The target is the tail completion protein from unclassified Caudoviricetes.

Target sequence: MTPEEKRLELHATLVRLLGSSNVYHQPPENLALRFPAIIYERVDYDVEYADDRPYHSVRQWQVSVVSQEPTHPVVDKLMELPTANFKTRYVVSGMQHDVVTIYY

Starting minibinder sequence: NLKIIEKLIKLLSEYKDKEIIIDIVRALIKNLRKIEDKDDYIKYFRKTKKALKKIKNKKTRRIASFHLSFRLGSKSEEAAKMFVEYLESNR

Predicted complex (target, then binder):
Amino acid sequence: MTPEEKRLELHATLVRLLGSSNVYHQPPENLALRFPAIIYERVDYDVEYADDRPYHSVRQWQVSVVSQEPTHPVVDKLMELPTANFKTRYVVSGMQHDVVTIYY
Amino acid sequence: NLKIIEKLIKLLSEYKDKEIIIDIVRALIKNLRKIEDKDDYIKYFRKTKKALKKIKNKKTRRIASFHLSFRLGSKSEEAAKMFVEYLESNR
């Protein structure tokens, strides 16, 4: 399975969990995003991998749920995924961000 | 360290290829995340933000801004505000 095919599989999973197509990988600035939204990006790029370490995970993703309302239900659904870890929650400019990491 | 960040910032102006620019931005994010001193972090985050505004290609500039703000939003309020501004920029 190619990296892009794997990403598209993740994307489809996130759409199913959110219950809408408001799932964005690297959203364009001029796109009118609709909320609640899931924004996601691969984050294992920020590691200079130690060549001596075994890797057990394929890829790490940051999956952020952005909503104008507190605690969107999709966060609980994301946490049911096998590798999901809740990282943090913050509110800025009236928007709640729930940050989850997953390996996919 | 901080010298690596300054060198990476300078490199952003020397390349036009989108993939090279985004790799430089990813390296900047990695180094910014390692800064433990709050004043140094704020200083170099702002230098990086300013350098991204100078990227001429609009599409590349937007993607770079997304990466910076999305990845550092959990580390600082300024990055989180940048991310919200990115999401709302097309109202």

Every structure and change in binding described here is predicted, not measured.

The binder's R33, in helix 2, has no stable contact with the target. What follows from changing R to K at position 33?

Prediction: The substitution is predicted to be harmless, but brings no gain and is not kept. K33 also lacks a stable partner, which probably explains the tolerance. Elsewhere, binder V84 meets target S93, and binder N90 forms a backbone hydrogen bond with target A32.

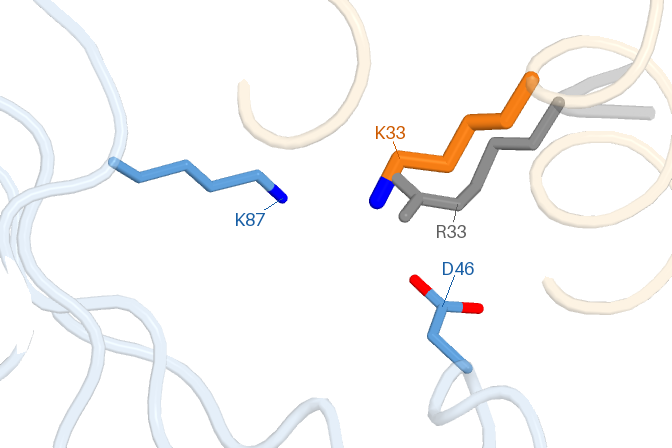
R to K at position 33, with the old side chain in gray, the new one in orange and target D46 and K87 in blue. Each close-up shows one of several predicted models, with close polar atoms joined by dashes; the text counts only contacts that most of the models share.

In helix 5, binder Y86 rests against target P27 and hydrogen-bonds to its backbone. How does Y to M at position 86 fare?

Prediction: This variant is expected to reduce affinity and is dropped. It has no reliable bound structure, but a likely cause is that methionine offers neither a flat ring to lay against proline nor a hydroxyl for hydrogen bonding.

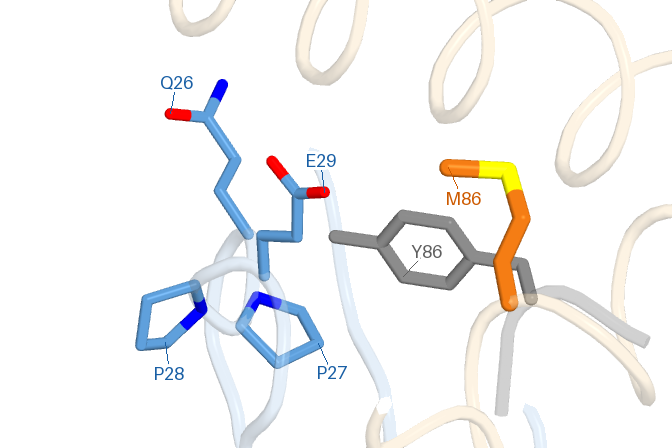
Y to M at position 86, beside target Q26, P27, P28 and E29.

Binder R62, in helix 4, lies against E29 in a target loop. What does R to M at position 62 do?

Prediction: Affinity is expected to stay about the same, so arginine remains. M62 makes no lasting contact, while binder N90 gains a backbone hydrogen bond to target A32. The arginine's contact appears to bring little net benefit.

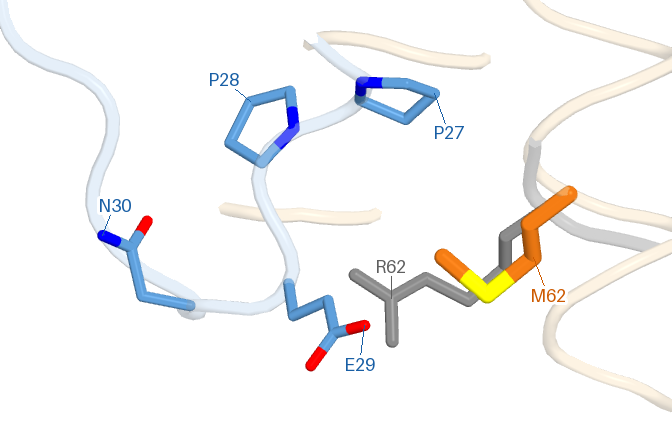
R to M at position 62, near target P27, P28, E29 and N30.

The ring of binder F83, in helix 5, sits against target strand residues I39 and H97. What is the effect of F to I at position 83?

Prediction: It is predicted to impair binding severely, and F83 stays. The variant cannot be placed on the target with confidence. Isoleucine is hydrophobic too, but its shorter, branched shape probably cannot cover the same surface as the ring.

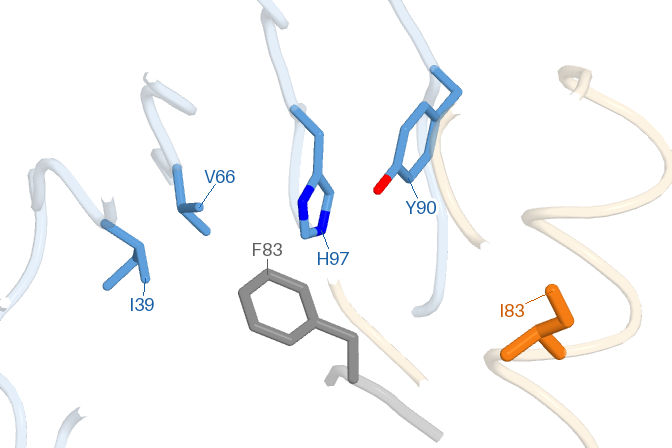
F to I at position 83, overlaid on the earlier design's pose with target I39, V66, Y90 and H97.

Binder A80, also in helix 5, touches Y90 and V92 on a target strand. What happens with A to V at position 80?

Prediction: Valine is predicted to be very harmful and is rejected. No dependable pose emerges. The helix may lie so close to the strand here that a branched side chain pushes them apart.

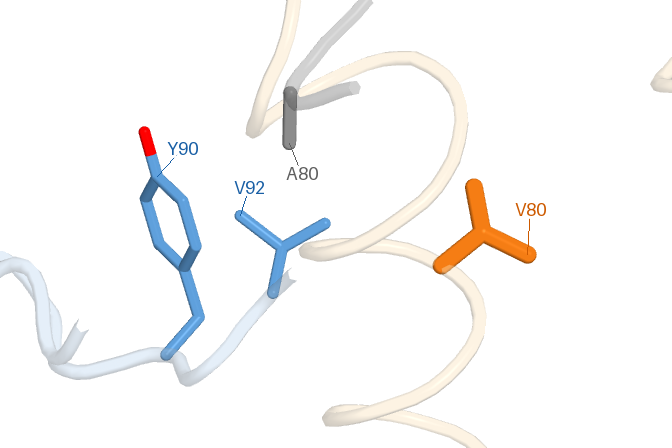
A to V at position 80, overlaid on the earlier design's pose with target Y90 and V92.

Binder Y86 contacts target P27 through both packing and a hydrogen bond to its backbone. What comes of Y to D at position 86?

Prediction: Aspartate is expected to reduce affinity sharply, so tyrosine is retained. The new contacts are uncertain. The ring is again lost, and a carboxylate, which cannot donate a hydrogen bond, may also be repelled by nearby target E29.

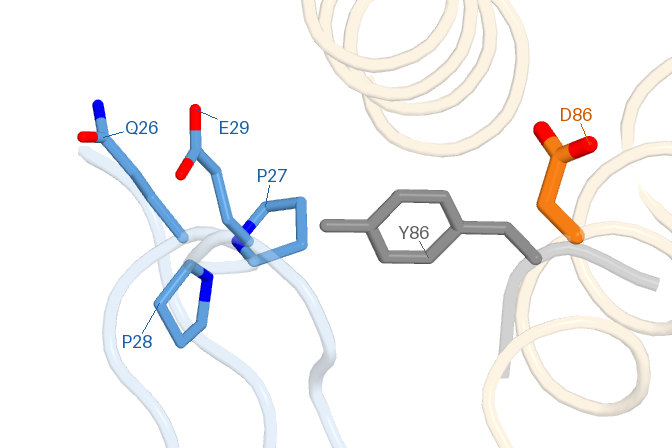
Y to D at position 86, with target Q26, P27, P28 and E29.

In the loop at the binder's C-terminus, N90 touches target E29. How does binding respond to N to K at position 90?

Prediction: The change is predicted to be harmless, with no advantage, and is not carried forward. K90 lies against target P27, E29 and L33 and hydrogen-bonds to the backbone of P28 and E29, while binder R26 gains a salt bridge to target E41. These added contacts do not explain the flat result.

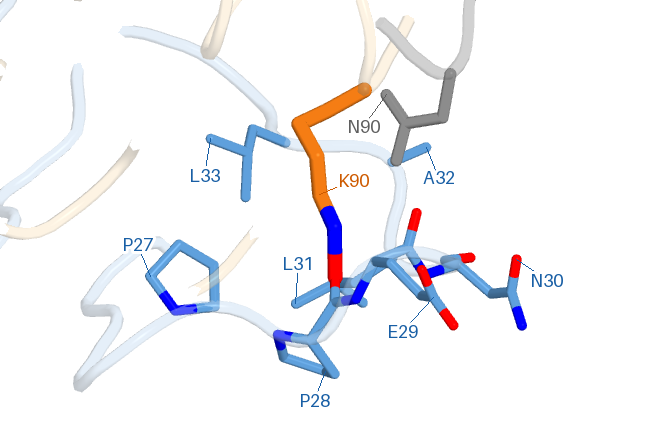
N to K at position 90, alongside the target loop from P27 to L33.

Binder K81, in helix 5, leans on target V92. What does K to M at position 81 bring?

Prediction: Binding is predicted to be essentially unchanged, and lysine stays. M81 touches the same valine, and binder N90 adds a backbone hydrogen bond to target A32. The hydrocarbon part of lysine probably serves this contact as well as methionine does.

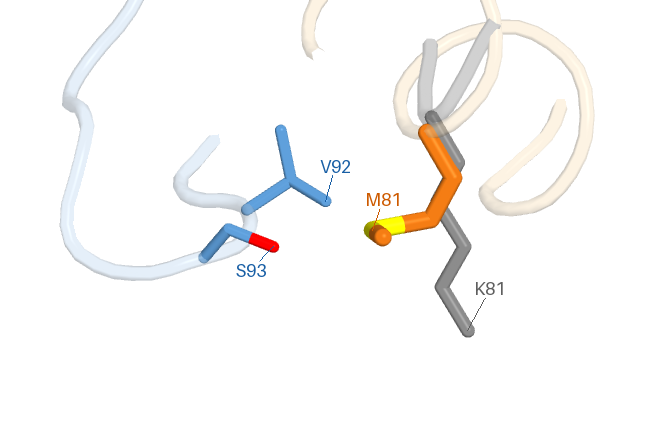
K to M at position 81, next to target V92 and S93.

From helix 4, binder S74 meets target Y90. What is the result of S to I at position 74?

Prediction: Isoleucine is predicted to impair binding and is set aside. With no trustworthy pose, the cause is a guess, but a bulky, branched residue may not fit where serine approaches the target's ring.

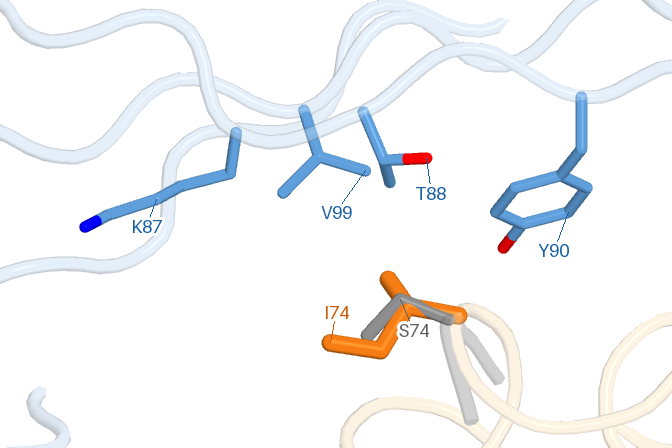
S to I at position 74, among target K87, T88, Y90 and V99.

Binder R71, in helix 4, lies along target V43 and D46 and forms a salt bridge with the latter. What follows from R to V at position 71?

Prediction: The variant is expected to reduce affinity greatly and is discarded. Its placement on the target is unresolved. Valine lacks the reach, charge and hydrogen-bonding groups of arginine, and any of these could matter.

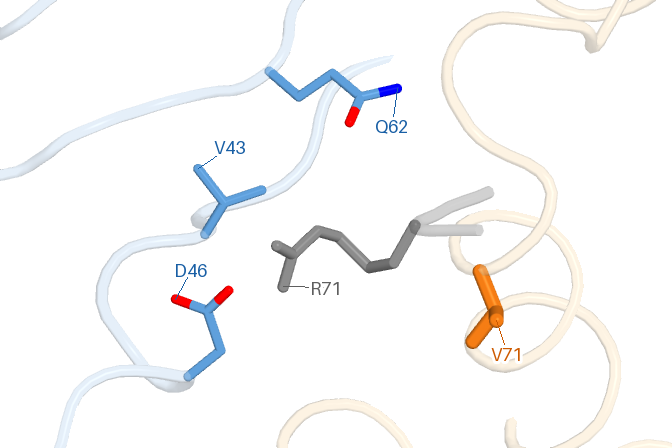
R to V at position 71, overlaid on the earlier design's pose with target V43, D46 and Q62.

The small side chain of binder A80 sits against target Y90 and V92. How does A to L at position 80 fare?

Prediction: Leucine is predicted to be very harmful and is not adopted. It yields no reliable complex. Since leucine suits helices better than valine, the similar outcome points to bulk as the likely problem.

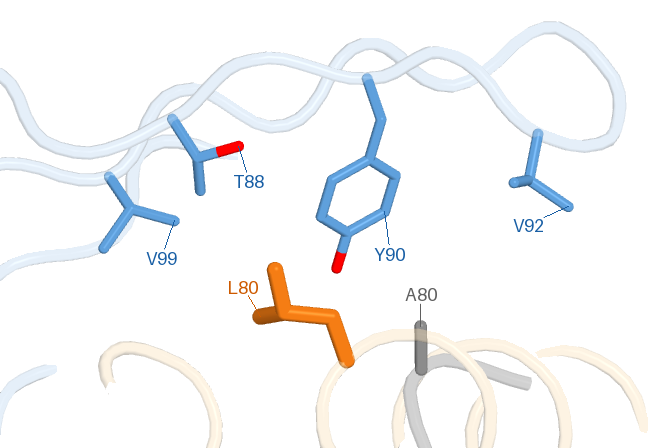
A to L at position 80, with target T88, Y90, V92 and V99.

Binder R71 reaches target V43 and pairs with the charge of target D46. What does R to I at position 71 do?

Prediction: This substitution is predicted to impair binding severely, so arginine stays. The bound arrangement is again unclear. A hydrophobic group larger than valine apparently still cannot replace a long, polar side chain beside this acidic part of the target.

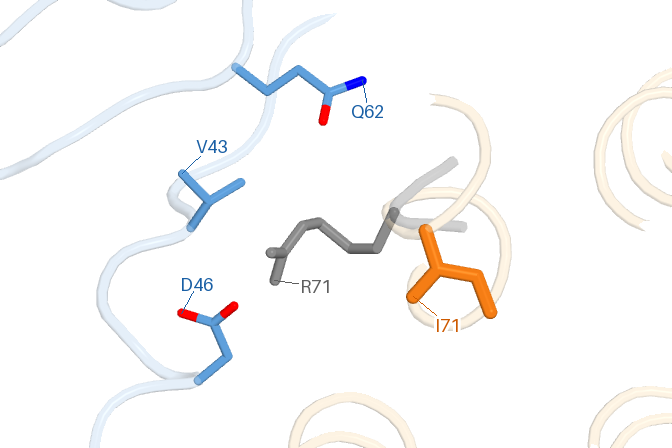
R to I at position 71, overlaid on the earlier design's pose with target V43, D46 and Q62.

Binder A80 still contacts target Y90 and V92. What is the effect of A to G at position 80?

Prediction: Glycine is predicted to be helpful, and this variant becomes the best design so far. G80 only grazes those target residues, while binder V84 now rests on target S93. Removing the methyl group may let helix 5 settle more comfortably against the target, outweighing glycine's usual cost to a helix.

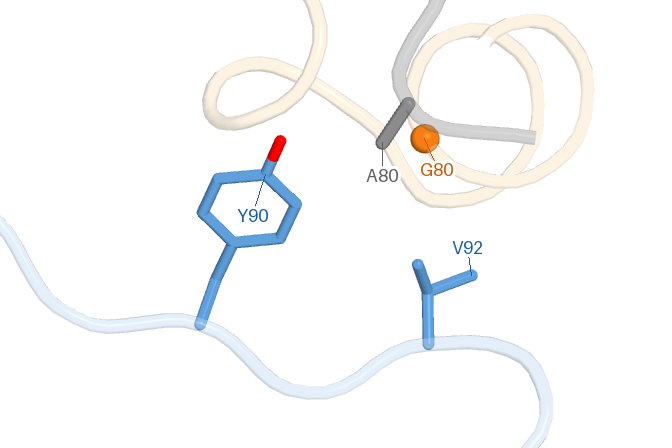
A to G at position 80, facing target Y90 and V92.

In the design carrying G80, binder F83 presses on target I39 and H97. What happens with F to L at position 83?

Prediction: Leucine is expected to reduce affinity steeply and is rejected. Its contacts cannot be assigned reliably. Together with the isoleucine variant, this suggests that the site needs a broad aromatic face as well as hydrophobicity.

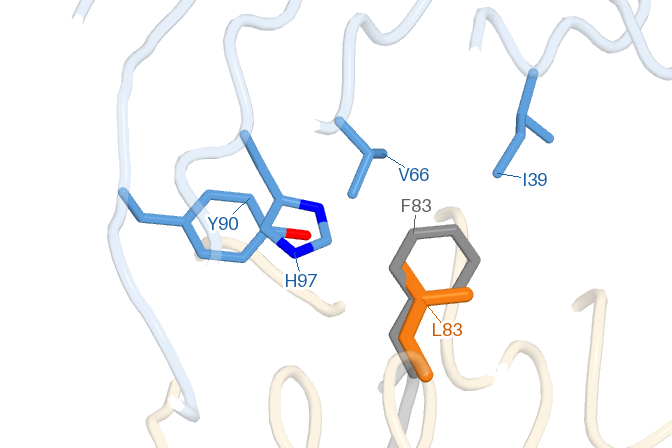
F to L at position 83, among target I39, V66, Y90 and H97.

In the best design so far, binder R62 touches target E29 and forms a salt bridge with it. What comes of R to S at position 62?

Prediction: Serine is predicted to improve binding and is carried forward with G80. S62 still touches target E29, binder Y86 now meets that residue too, and binder S89 hydrogen-bonds to its backbone. The salt bridge between binder R71 and target D46 is lost. As the long methionine brought no gain here, a small side chain may help by giving the target loop room to approach the binder.

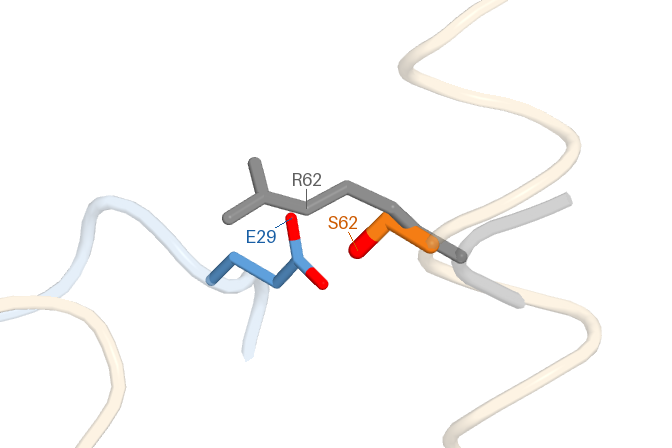
R to S at position 62, beside target E29.

Binder E88, in helix 5, only brushes target M95. How does binding respond to E to M at position 88?

Prediction: Methionine is expected to enhance affinity greatly, and it joins G80 and S62 in the best design so far. M88 lies against target F35, and binder N90 gains contact with target L31 and A32. The likely reason is that a flexible, nonpolar side chain can cover an aromatic surface that suits a charged glutamate poorly.

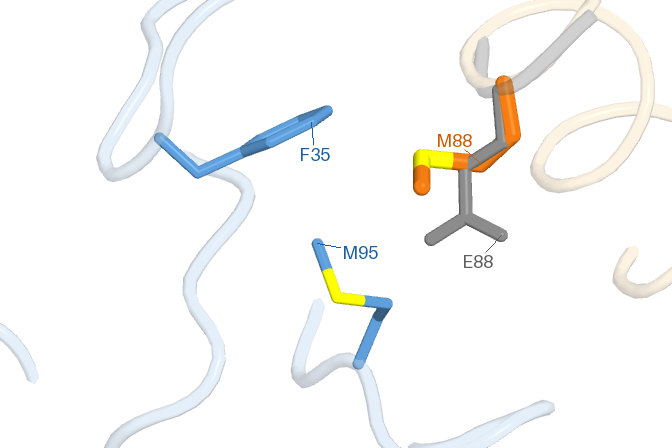
E to M at position 88, with target F35 and M95.

Binder F70, in helix 4, contacts target I39, Y40, E41 and Q62, and its backbone hydrogen-bonds to Q62. What is the result of F to W at position 70?

Prediction: Tryptophan is predicted to be very harmful, so F70 remains. No convincing pose is found. The larger double ring probably overfills a space on the target's strands that phenylalanine fits closely.

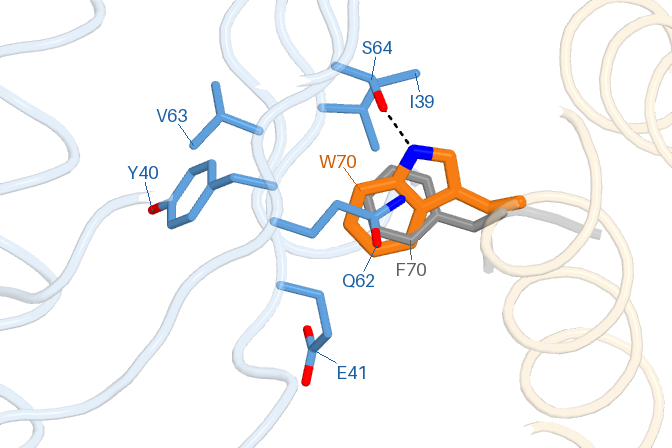
F to W at position 70, among target I39, Y40, E41, Q62, V63 and S64.

Binder G80 makes only faint contact with target Y90 and V92. What does G to P at position 80 do?

Prediction: Proline is predicted to impair binding drastically, and glycine is kept. The structure of the complex is uncertain. Proline adds bulk at a seemingly tight spot and, lacking a backbone NH, may also distort helix 5.

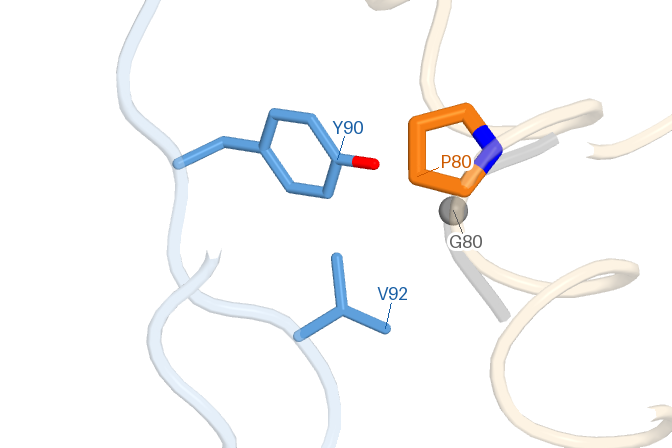
G to P at position 80, next to target Y90 and V92.

The best design overall combines A to G at position 80, R to S at position 62 and E to M at position 88. It is predicted to bind far better than the starting design, and its interface is modelled with confidence.

Final sequence: NLKIIEKLIKLLSEYKDKEIIIDIVRALIKNLRKIEDKDDYIKYFRKTKKALKKIKNKKTRSIASFHLSFRLGSKSEEAGKMFVEYLMSNR

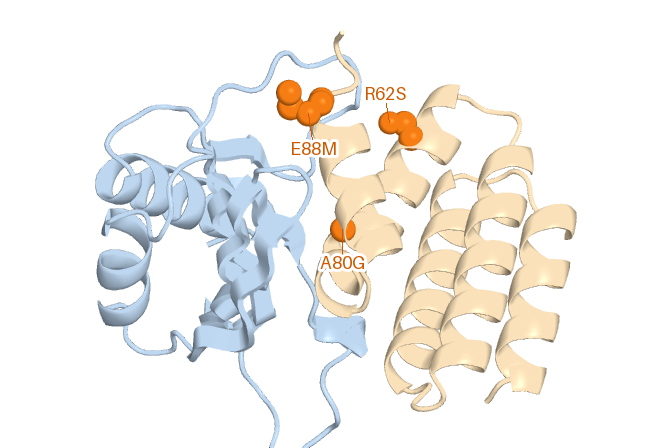
The final complex, with the target in pale blue, the binder in pale orange and the side chains that differ from the start as orange spheres.

For this target, the predictions favor an interface carried by binder helices 4 and 5, with closely fitted aromatic residues. Phenylalanine is preferred at binder positions 70 and 83, around target I39, and tyrosine at position 86, against target P27. Binder position 71 favors the long, positive arginine, which in the final model again forms a salt bridge with target D46 and also hydrogen-bonds to target Y45 and Q62. Binder F66 and L87 extend the hydrophobic contact around target I39, although no variant tests them.

Around this core, the predictions favor glycine at binder position 80, opposite target Y90 and V92, a small serine at position 62, beside target E29, and a nonpolar methionine at position 88, against target F35. The substitutions tried at binder positions 33, 81 and 90 make little predicted difference. The changes to avoid in the binder are added bulk or proline at 80, isoleucine at 74, tryptophan at 70, branched aliphatic residues at 71 or 83, and loss of the tyrosine at 86.